The target was the Calx-beta domain of human adhesion G-protein coupled receptor V1.

Target sequence: ILVTIAASDHAHGVFEFSPESLFVSGTEPEDGYSTVTLNVIRHHGTLSPVTLHWNIDSDPDGDLAFTSGNITFEIGQTSANITVEILPDEDPELDKAFSVSVL

Starting sequence of the 91-residue minibinder: SKRIILRRDKFRVTISYDPEEDIVTMELADKGQSRSMKVKKEELSKALRRVDLVIAFKLGRKALKVYDVESIEEAAEFLRRRGFEVIEEEN

Predicted structure:
Amino acid sequence: ILVTIAASDHAHGVFEFSPESLFVSGTEPEDGYSTVTLNVIRHHGTLSPVTLHWNIDSDPDGDLAFTSGNITFEIGQTSANITVEILPDEDPELDKAFSVSVL
Amino acid sequence: SKRIILRRDKFRVTISYDPEEDIVTMELADKGQSRSMKVKKEELSKALRRVDLVIAFKLGRKALKVYDVESIEEAAEFLRRRGFEVIEEEN
Repeated sequence: ILVTIAASDHAHGVFEFSPESLFVSGTEPEDGYSTVTLNVIRHHGTLSPVTLHWNIDSDPDGDLAFTSGNITFEIGQTSANITVEILPDEDPELDKAFSVSVL
Repeated sequence: SKRIILRRDKFRVTISYDPEEDIVTMELADKGQSRSMKVKKEELSKALRRVDLVIAFKLGRKALKVYDVESIEEAAEFLRRRGFEVIEEEN
């Protein structure tokens, strides 16, 4: 599984994914689910808490348990993680790419 | 629209139904994070199965089969059998 990521602006700071998160790959397990962690970095505006909404617009094969969610930065917090749960697949040979956006 | 909120330990599940769009939203929250999915009501059993898979794995338990669940009340009853407690219900 390949995850591609788009950075976005937010009213309470400038947010982007860490360089390590811009191209993340993983293998779907046969049992249970696997997790991909995407690190979001907050630049500027750290004097207030903020909640970001993340979204994946397209999952046509139904590989993801959830396609949206929220993460919260506390006052002074500059880093937070998005957790993406990937469902088991009986045919794991194919890589898939998902685009994650943050608002 | 209707909304049911359930809790077990650190997990909170919110199930809501918008009859105008015929869409069920299932949200799973823990430790200051949340994530959700939106599905047509006809796919509610599939959605519940996905939620149960994640919850069961985090609890170290085996996921259960989800049968023909046709309403958010039935989905909530399934989660009650998984040890969740209804803490809010709104019509």

The site on the target comprised the strand from Thr67 to Thr72, nearby strand residues such as Trp54, Thr83 and Glu85, and loops bearing aromatic Tyr33 and Phe66 and acidic Asp59 and Glu74. All structures and binding outcomes here are predictions, with no affinity measurements behind them.

Each trial made replacements in the reference, the best binder up to that point. The first reference was the starting design, which could not be placed on the target with confidence.

## Trial 1: positions 35 and 53

With arginine 35 to asparagine and leucine 53 to glutamate, the design was predicted to bind worse than the reference. Position 35 lay in the binder's fourth strand and 53 in its first helix. Neither design had a reliable pose, so contacts could not explain the result.

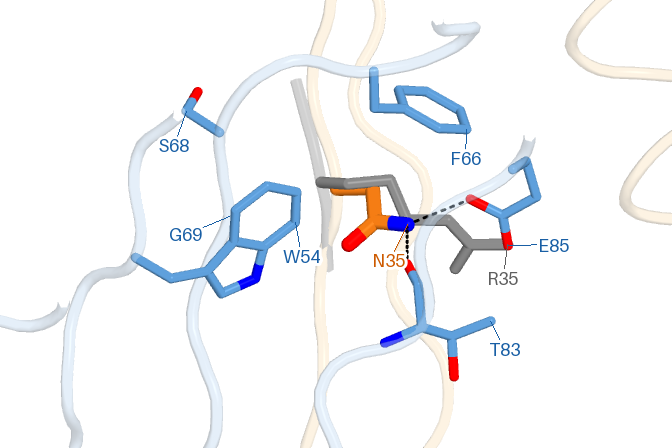
Arginine 35 (old side chain, gray) to asparagine (new, orange), with target residues including Trp54, Phe66 and Glu85 in blue. Dashes in these pictures mark polar contacts in a single prediction; the text goes by what most predictions agree on, which may be fewer bonds.

## Trial 2: positions 35, 37 and 53

Arginine 35 to leucine, methionine 37 to phenylalanine and leucine 53 to tryptophan left predicted binding about the same. These hydrophobic replacements on the strand and helix still gave no trustworthy placement, and were dropped.

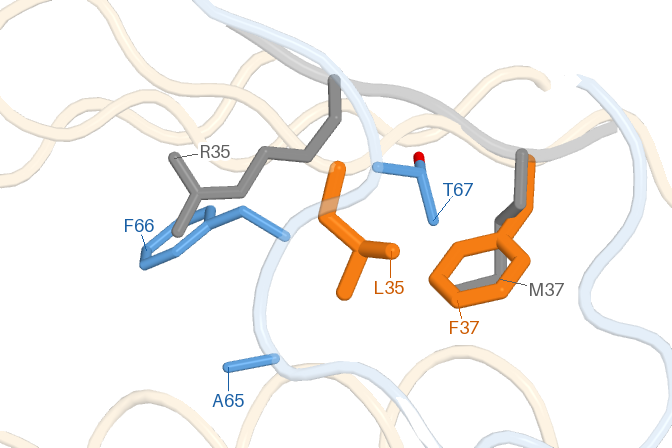
Arginine 35 to leucine and methionine 37 to phenylalanine, with the old binder overlaid on the new pose beside target Ala65, Phe66 and Thr67.

## Trial 3: positions 32, 33, 47 and 57

Glycine 32 to asparagine, glutamine 33 to glutamate, alanine 47 to glutamine and phenylalanine 57 to arginine gave a design predicted to bind far better. It became the reference.

A credible pose appeared, with the binder's fourth strand paired along the target's strand. Binder Asn32, in the adjoining loop, lay against target Thr72, paired backbones with it and hydrogen-bonded to Glu74. Binder Glu33 hydrogen-bonded to the backbone and side chain of target Thr83. From the helix, Gln47 bonded to the backbone of target Ala65, and Arg57 to that of target Tyr33, against which it also packed. These polar contacts probably helped fix the binder's alignment, though no replacement could be credited alone.

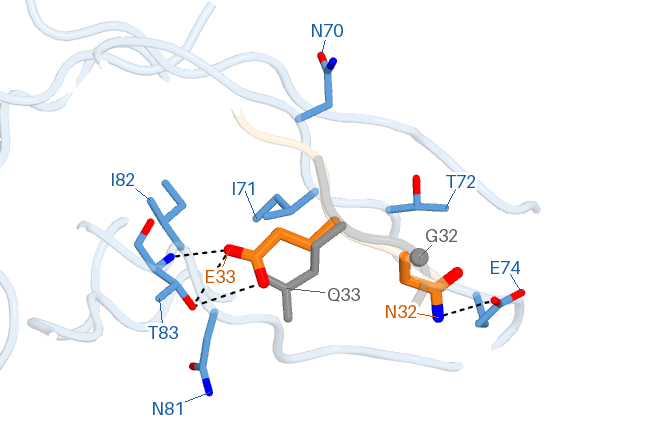
Glutamine 33 to glutamate and glycine 32 to asparagine, with target Thr72, Glu74 and Thr83.

## Trial 4: positions 32, 33, 44 and 57

The combination of asparagine 32 to arginine, glutamate 33 to glutamine, leucine 44 to isoleucine and arginine 57 to proline was predicted to bind worse. Binder Arg32 kept the backbone pairing with target Thr72 but lost the bond to Glu74, while binder Gln33 only grazed target Thr83 and its neighbors. Pro57 rested on target Asp31 instead of Tyr33, and position 44 had no lasting contact either way. The missing hydrogen bonds were a plausible cause.

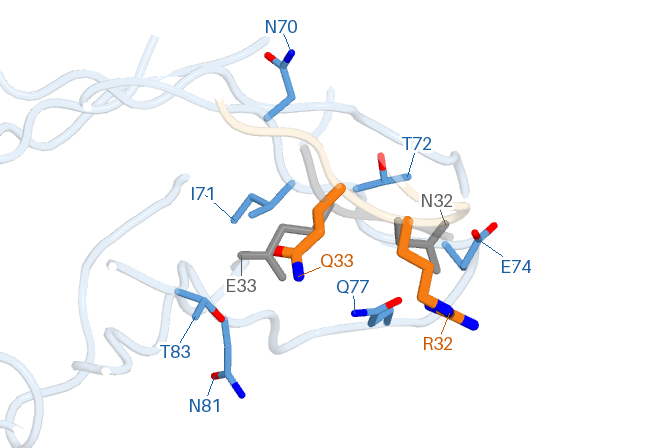
Asparagine 32 to arginine and glutamate 33 to glutamine, near target Thr72, Glu74 and Thr83.

## Trial 5: positions 35, 36, 37 and 57

After arginine 35 to asparagine, serine 36 to tryptophan, methionine 37 to leucine and arginine 57 to tyrosine, the design was predicted to bind far worse. It no longer had a dependable pose. In the reference, binder Ser36 had paired backbones with target Thr67 and Ser68, flanked by Arg35 and Met37, which both touched target Phe66. A bulky tryptophan may have disturbed that pairing, but its effect was not isolated.

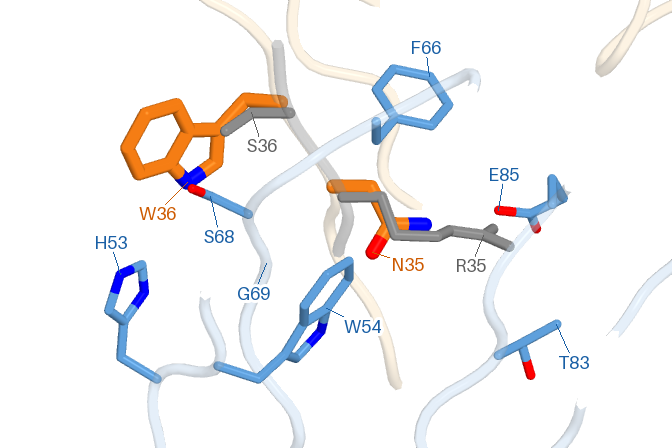
Arginine 35 to asparagine and serine 36 to tryptophan, with target Trp54, Phe66, Ser68 and Glu85.

## Trial 6: positions 5 and 37

Isoleucine 5 to valine and methionine 37 to arginine produced a design predicted to bind better, and both were carried forward. Like methionine, binder Arg37 lay against target Phe66 and Thr67, but it added a salt bridge to target Asp59 and a hydrogen bond to the backbone of target Leu64. Arginine suited this spot, with a hydrocarbon stem for the aromatic surface and a charged tip for the acidic loop. Position 5, in the first strand, made no steady contact, so Arg37 was the likelier contributor.

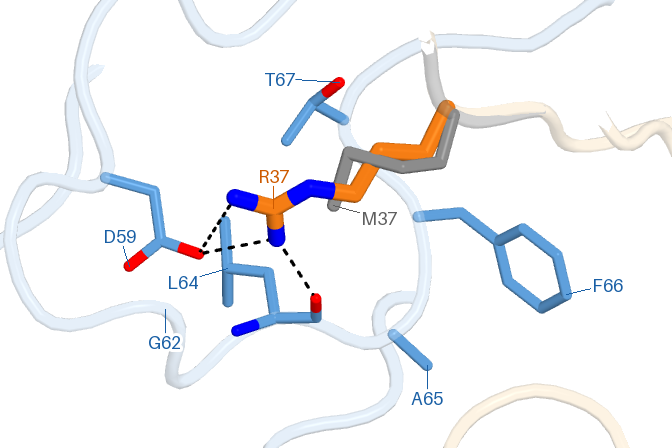
Methionine 37 to arginine, with target Asp59, Leu64, Phe66 and Thr67.

## Trial 7: prolines at 35, 36, 37 and 57

Changing arginine 35, serine 36, arginine 37 and arginine 57 each to proline gave a design predicted to bind far worse. Its placement became uncertain. Proline lacks a backbone amide hydrogen and restricts the chain's shape, so three in a row probably broke the pairing with target Thr67 and Ser68. The arginines that had bridged to target Glu85 and Asp59 were also gone.

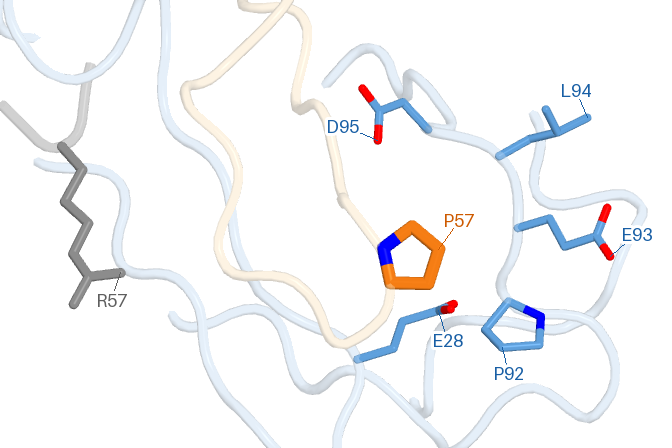
Arginine 57 to proline, with the old binder overlaid on the new pose beside target Glu28 and Pro92 to Asp95.

## Trial 8: positions 35, 53 and 70

With arginine 35 to asparagine, leucine 53 to glutamate and glutamate 70 to lysine, the design was predicted to bind about as well as the reference, which stayed. Binder Asn35 still touched target Phe66 but gave up packing against Trp54 and Thr83 and the salt bridge to Glu85. Binder Lys58 took over that bridge, perhaps compensating. Glu53 settled against target Leu87, while loop position 70 had no steady contact.

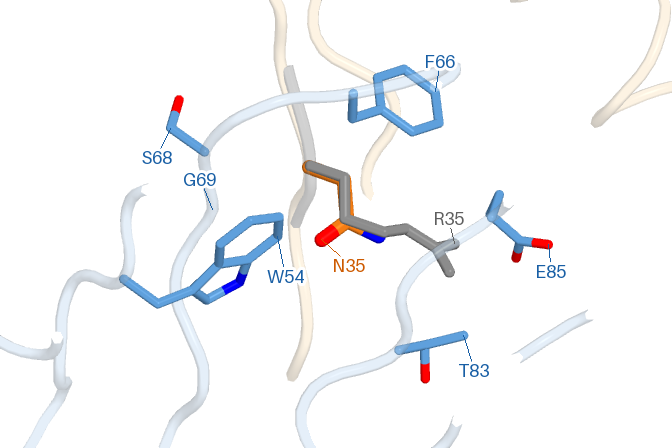
Arginine 35 to asparagine, with target Trp54, Phe66, Thr83 and Glu85.

## Trial 9: positions 37, 47 and 57

Arginine 37 to serine, glutamine 47 to alanine and arginine 57 to proline made predicted binding far worse. Binder Ser37 touched target Phe66 but no longer reached Asp59 or Leu64. Ala47 and Pro57 lost the hydrogen bonds to the target backbone at Ala65 and Tyr33. Each replacement removed a polar link to a target loop, and the combined loss probably explained the drop.

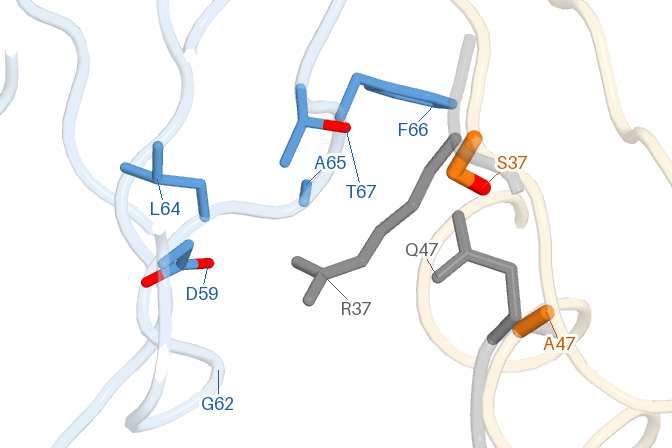
Arginine 37 to serine and glutamine 47 to alanine, near target Asp59, Leu64, Ala65 and Phe66.

## Trial 10: positions 35 and 58

Arginine 35 to proline and lysine 58 to arginine left predicted binding essentially unchanged, and were not kept. Binder Pro35 retained only the contact with target Phe66. Arg58, in the helix, formed a salt bridge with target Glu85, which lysine had merely brushed. As in trial 8, the helix may have made up for the charge lost from the strand.

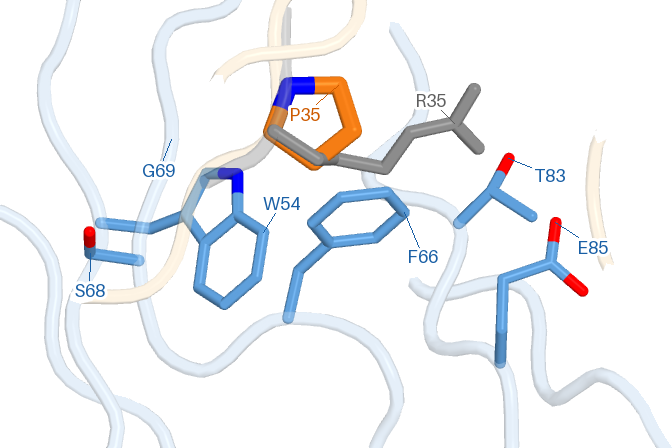
Arginine 35 to proline, with target Trp54, Phe66 and Glu85.

## Trial 11: positions 35, 36 and 37

A design carrying arginine 35 to histidine, serine 36 to leucine and arginine 37 to leucine was predicted to bind far worse. Binder His35 gained hydrogen bonds to target Thr83, and Leu36 kept the backbone pairing but lost the side-chain bond to target Ser68. Leu37 touched only target Phe66, while binder Gln47 and Arg50 let go of target Ala65. The weaker hold on that loop seemed to outweigh the new bonds.

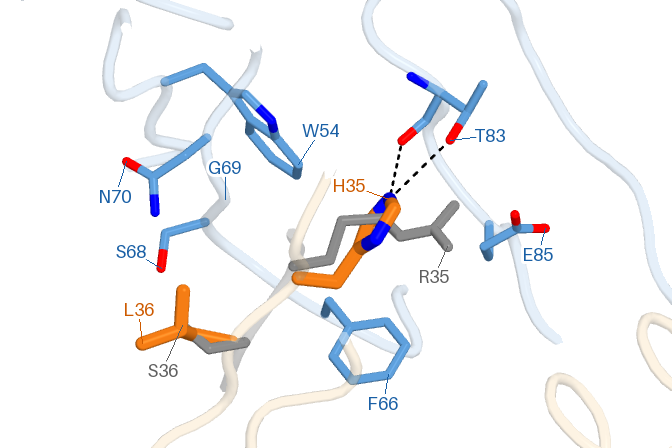
Arginine 35 to histidine and serine 36 to leucine, with target Trp54, Phe66, Ser68 and Thr83.

## Trial 12: positions 34, 37 and 47

Following serine 34 to leucine, arginine 37 to threonine and glutamine 47 to phenylalanine, the design was predicted to bind far worse. No convincing pose remained. The old side chains had bonded to target Asn70, Asp59, Leu64 and Ala65, so removing them presumably loosened the grip on strand and loop together.

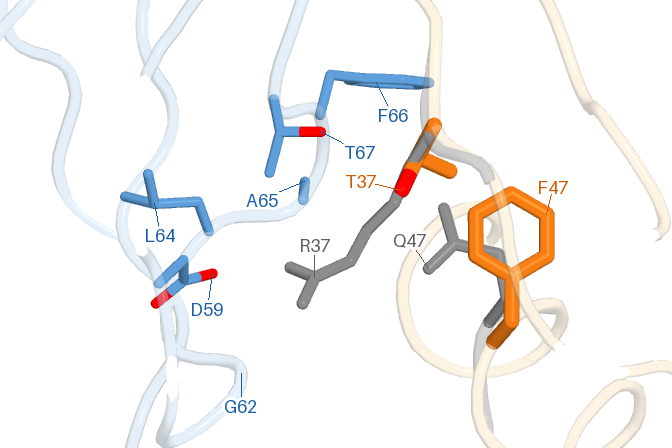
Arginine 37 to threonine and glutamine 47 to phenylalanine, with target Asp59, Ala65 and Phe66.

## Trial 13: positions 35, 64 and 70

Arginine 35 to asparagine, leucine 64 to glutamate and glutamate 70 to lysine yielded a design predicted to bind slightly better. It became the reference. Binder Asn35 again kept only target Phe66, and binder loop positions 64 and 70 had no steady contact before or after. In the helix, Leu53 gained packing against target Leu87 and Val54 lost it against target Tyr33. These contacts did not clearly explain the small gain.

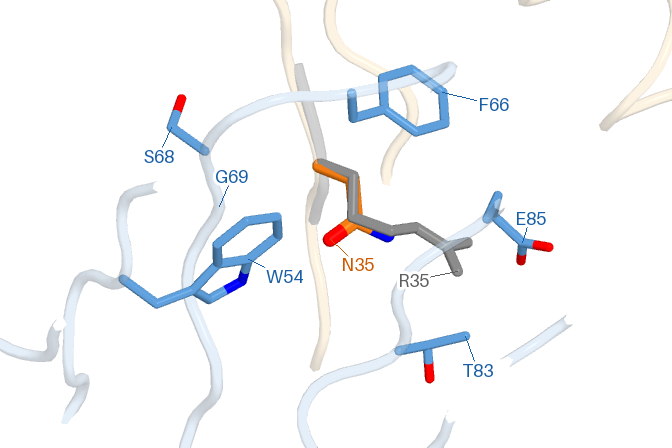
Arginine 35 to asparagine, beside target Trp54, Phe66 and Glu85.

## Trial 14: positions 50, 53 and 54

With arginine 50 to methionine, leucine 53 to tyrosine and valine 54 to tyrosine, the design was predicted to bind far worse. Binder Met50 lost the hydrogen bond to the backbone of target Gly62. Tyr53 gained bonds to target Asp31, and Tyr54 packed against target Phe66 and Glu85 as valine had. On the binder's strand, however, Glu33 lost its bonds to target Thr83, and Ser36 its side-chain bond to target Ser68. The bulkier helix face may have shifted the whole binder.

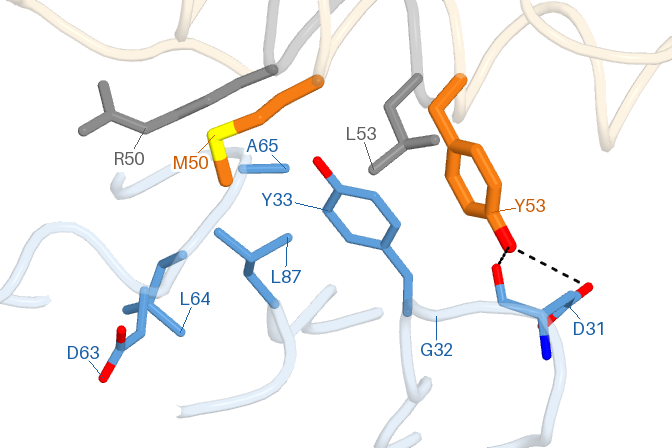
Arginine 50 to methionine and leucine 53 to tyrosine, with target Asp31, Tyr33, Ala65 and Leu87.

## Trial 15: positions 35, 37 and 57

Asparagine 35 to arginine, arginine 37 to methionine and arginine 57 to phenylalanine restored three starting residues, and the design was predicted to bind far worse. Binder Arg35 regained its salt bridge to target Glu85, and Phe57 spread across target Asp31, Gly32 and Tyr33. Met37 lacked the links to target Asp59 and Leu64, and binder Arg50 stopped packing against target Gly62 and Ala65. This suggested that holding that loop mattered more than bridging to Glu85.

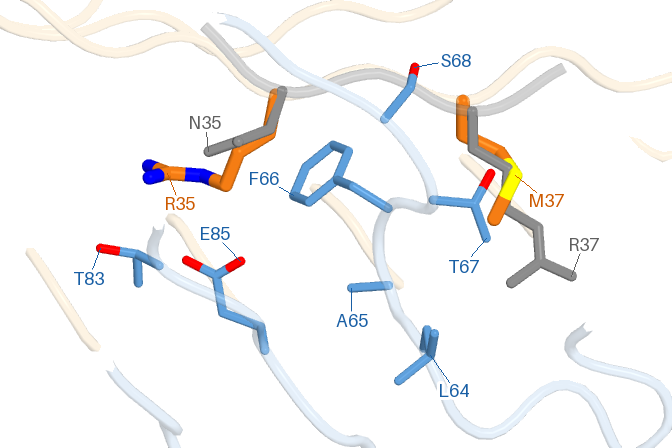
Arginine 37 to methionine and asparagine 35 to arginine, near target Leu64, Phe66, Thr67 and Glu85.

## Trial 16: positions 26, 36 and 57

Methionine 26 to valine, serine 36 to asparagine and arginine 57 to methionine made little difference to predicted binding, and the reference stood. Binder position 26, in the third strand, only skimmed target Phe66 either way. Asn36 preserved the backbone pairing and the hydrogen bond to target Ser68. Met57 lay against target Tyr33, which was all that Arg57 did in this reference, so the replacements apparently filled the same roles.

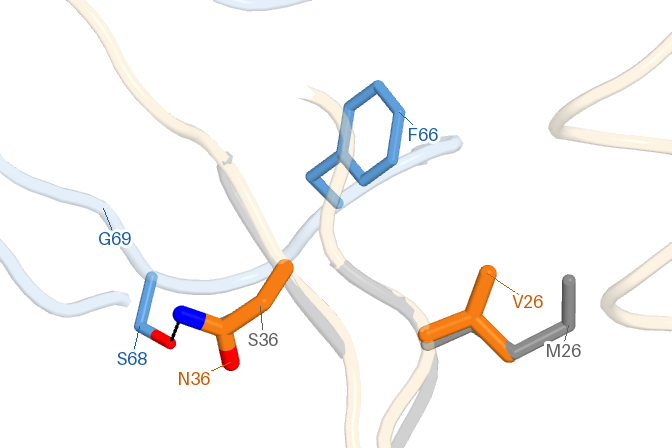
Serine 36 to asparagine and methionine 26 to valine, with target Phe66, Ser68 and Gly69.

## The best design and what the target favored

The best design came from trial 13 and included the replacements from trials 3 and 6. It was predicted to bind far better than the start, with moderate confidence in its modelled interface.

Final sequence: SKRIVLRRDKFRVTISYDPEEDIVTMELADKNESNSRKVKKEELSKQLRRVDLVIARKLGRKAEKVYDVKSIEEAAEFLRRRGFEVIEEEN

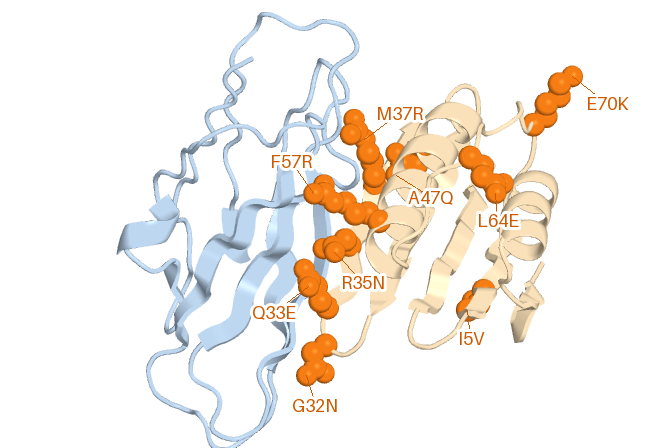
The whole final complex, with the target pale blue, the binder pale orange and side chains that differ from the start as orange spheres.

The predictions favored backbone pairing of binder positions 32, 34 and 36 along the target strand from Thr67 to Thr72, reinforced by polar side chains. These were Asn32 for target Glu74, Glu33 for target Thr83, Ser34 for target Asn70, and serine or asparagine at 36 for target Ser68. The best-supported preference was arginine at 37, reaching across target Phe66 to Asp59. Every design that replaced it was predicted to bind far worse, although each carried other replacements too.

On the binder's helix, the predictions favored long hydrogen-bond donors, Gln47 and Arg50, facing the target's loop backbone. Aliphatic residues supplied packing, with binder Val51, Val54 and strand residue Leu28 against target Phe66, and Leu53 against target Tyr33 and Leu87. Position 57 accommodated arginine or methionine, and position 35 arginine, asparagine or even proline in the combinations tried. The changes to avoid, all judged in combination, were a run of prolines or bulky hydrophobic residues at 34 and 36 in the pairing strand, tyrosines at 53 and 54, proline at 57, and short or nonpolar side chains at 37 and 47.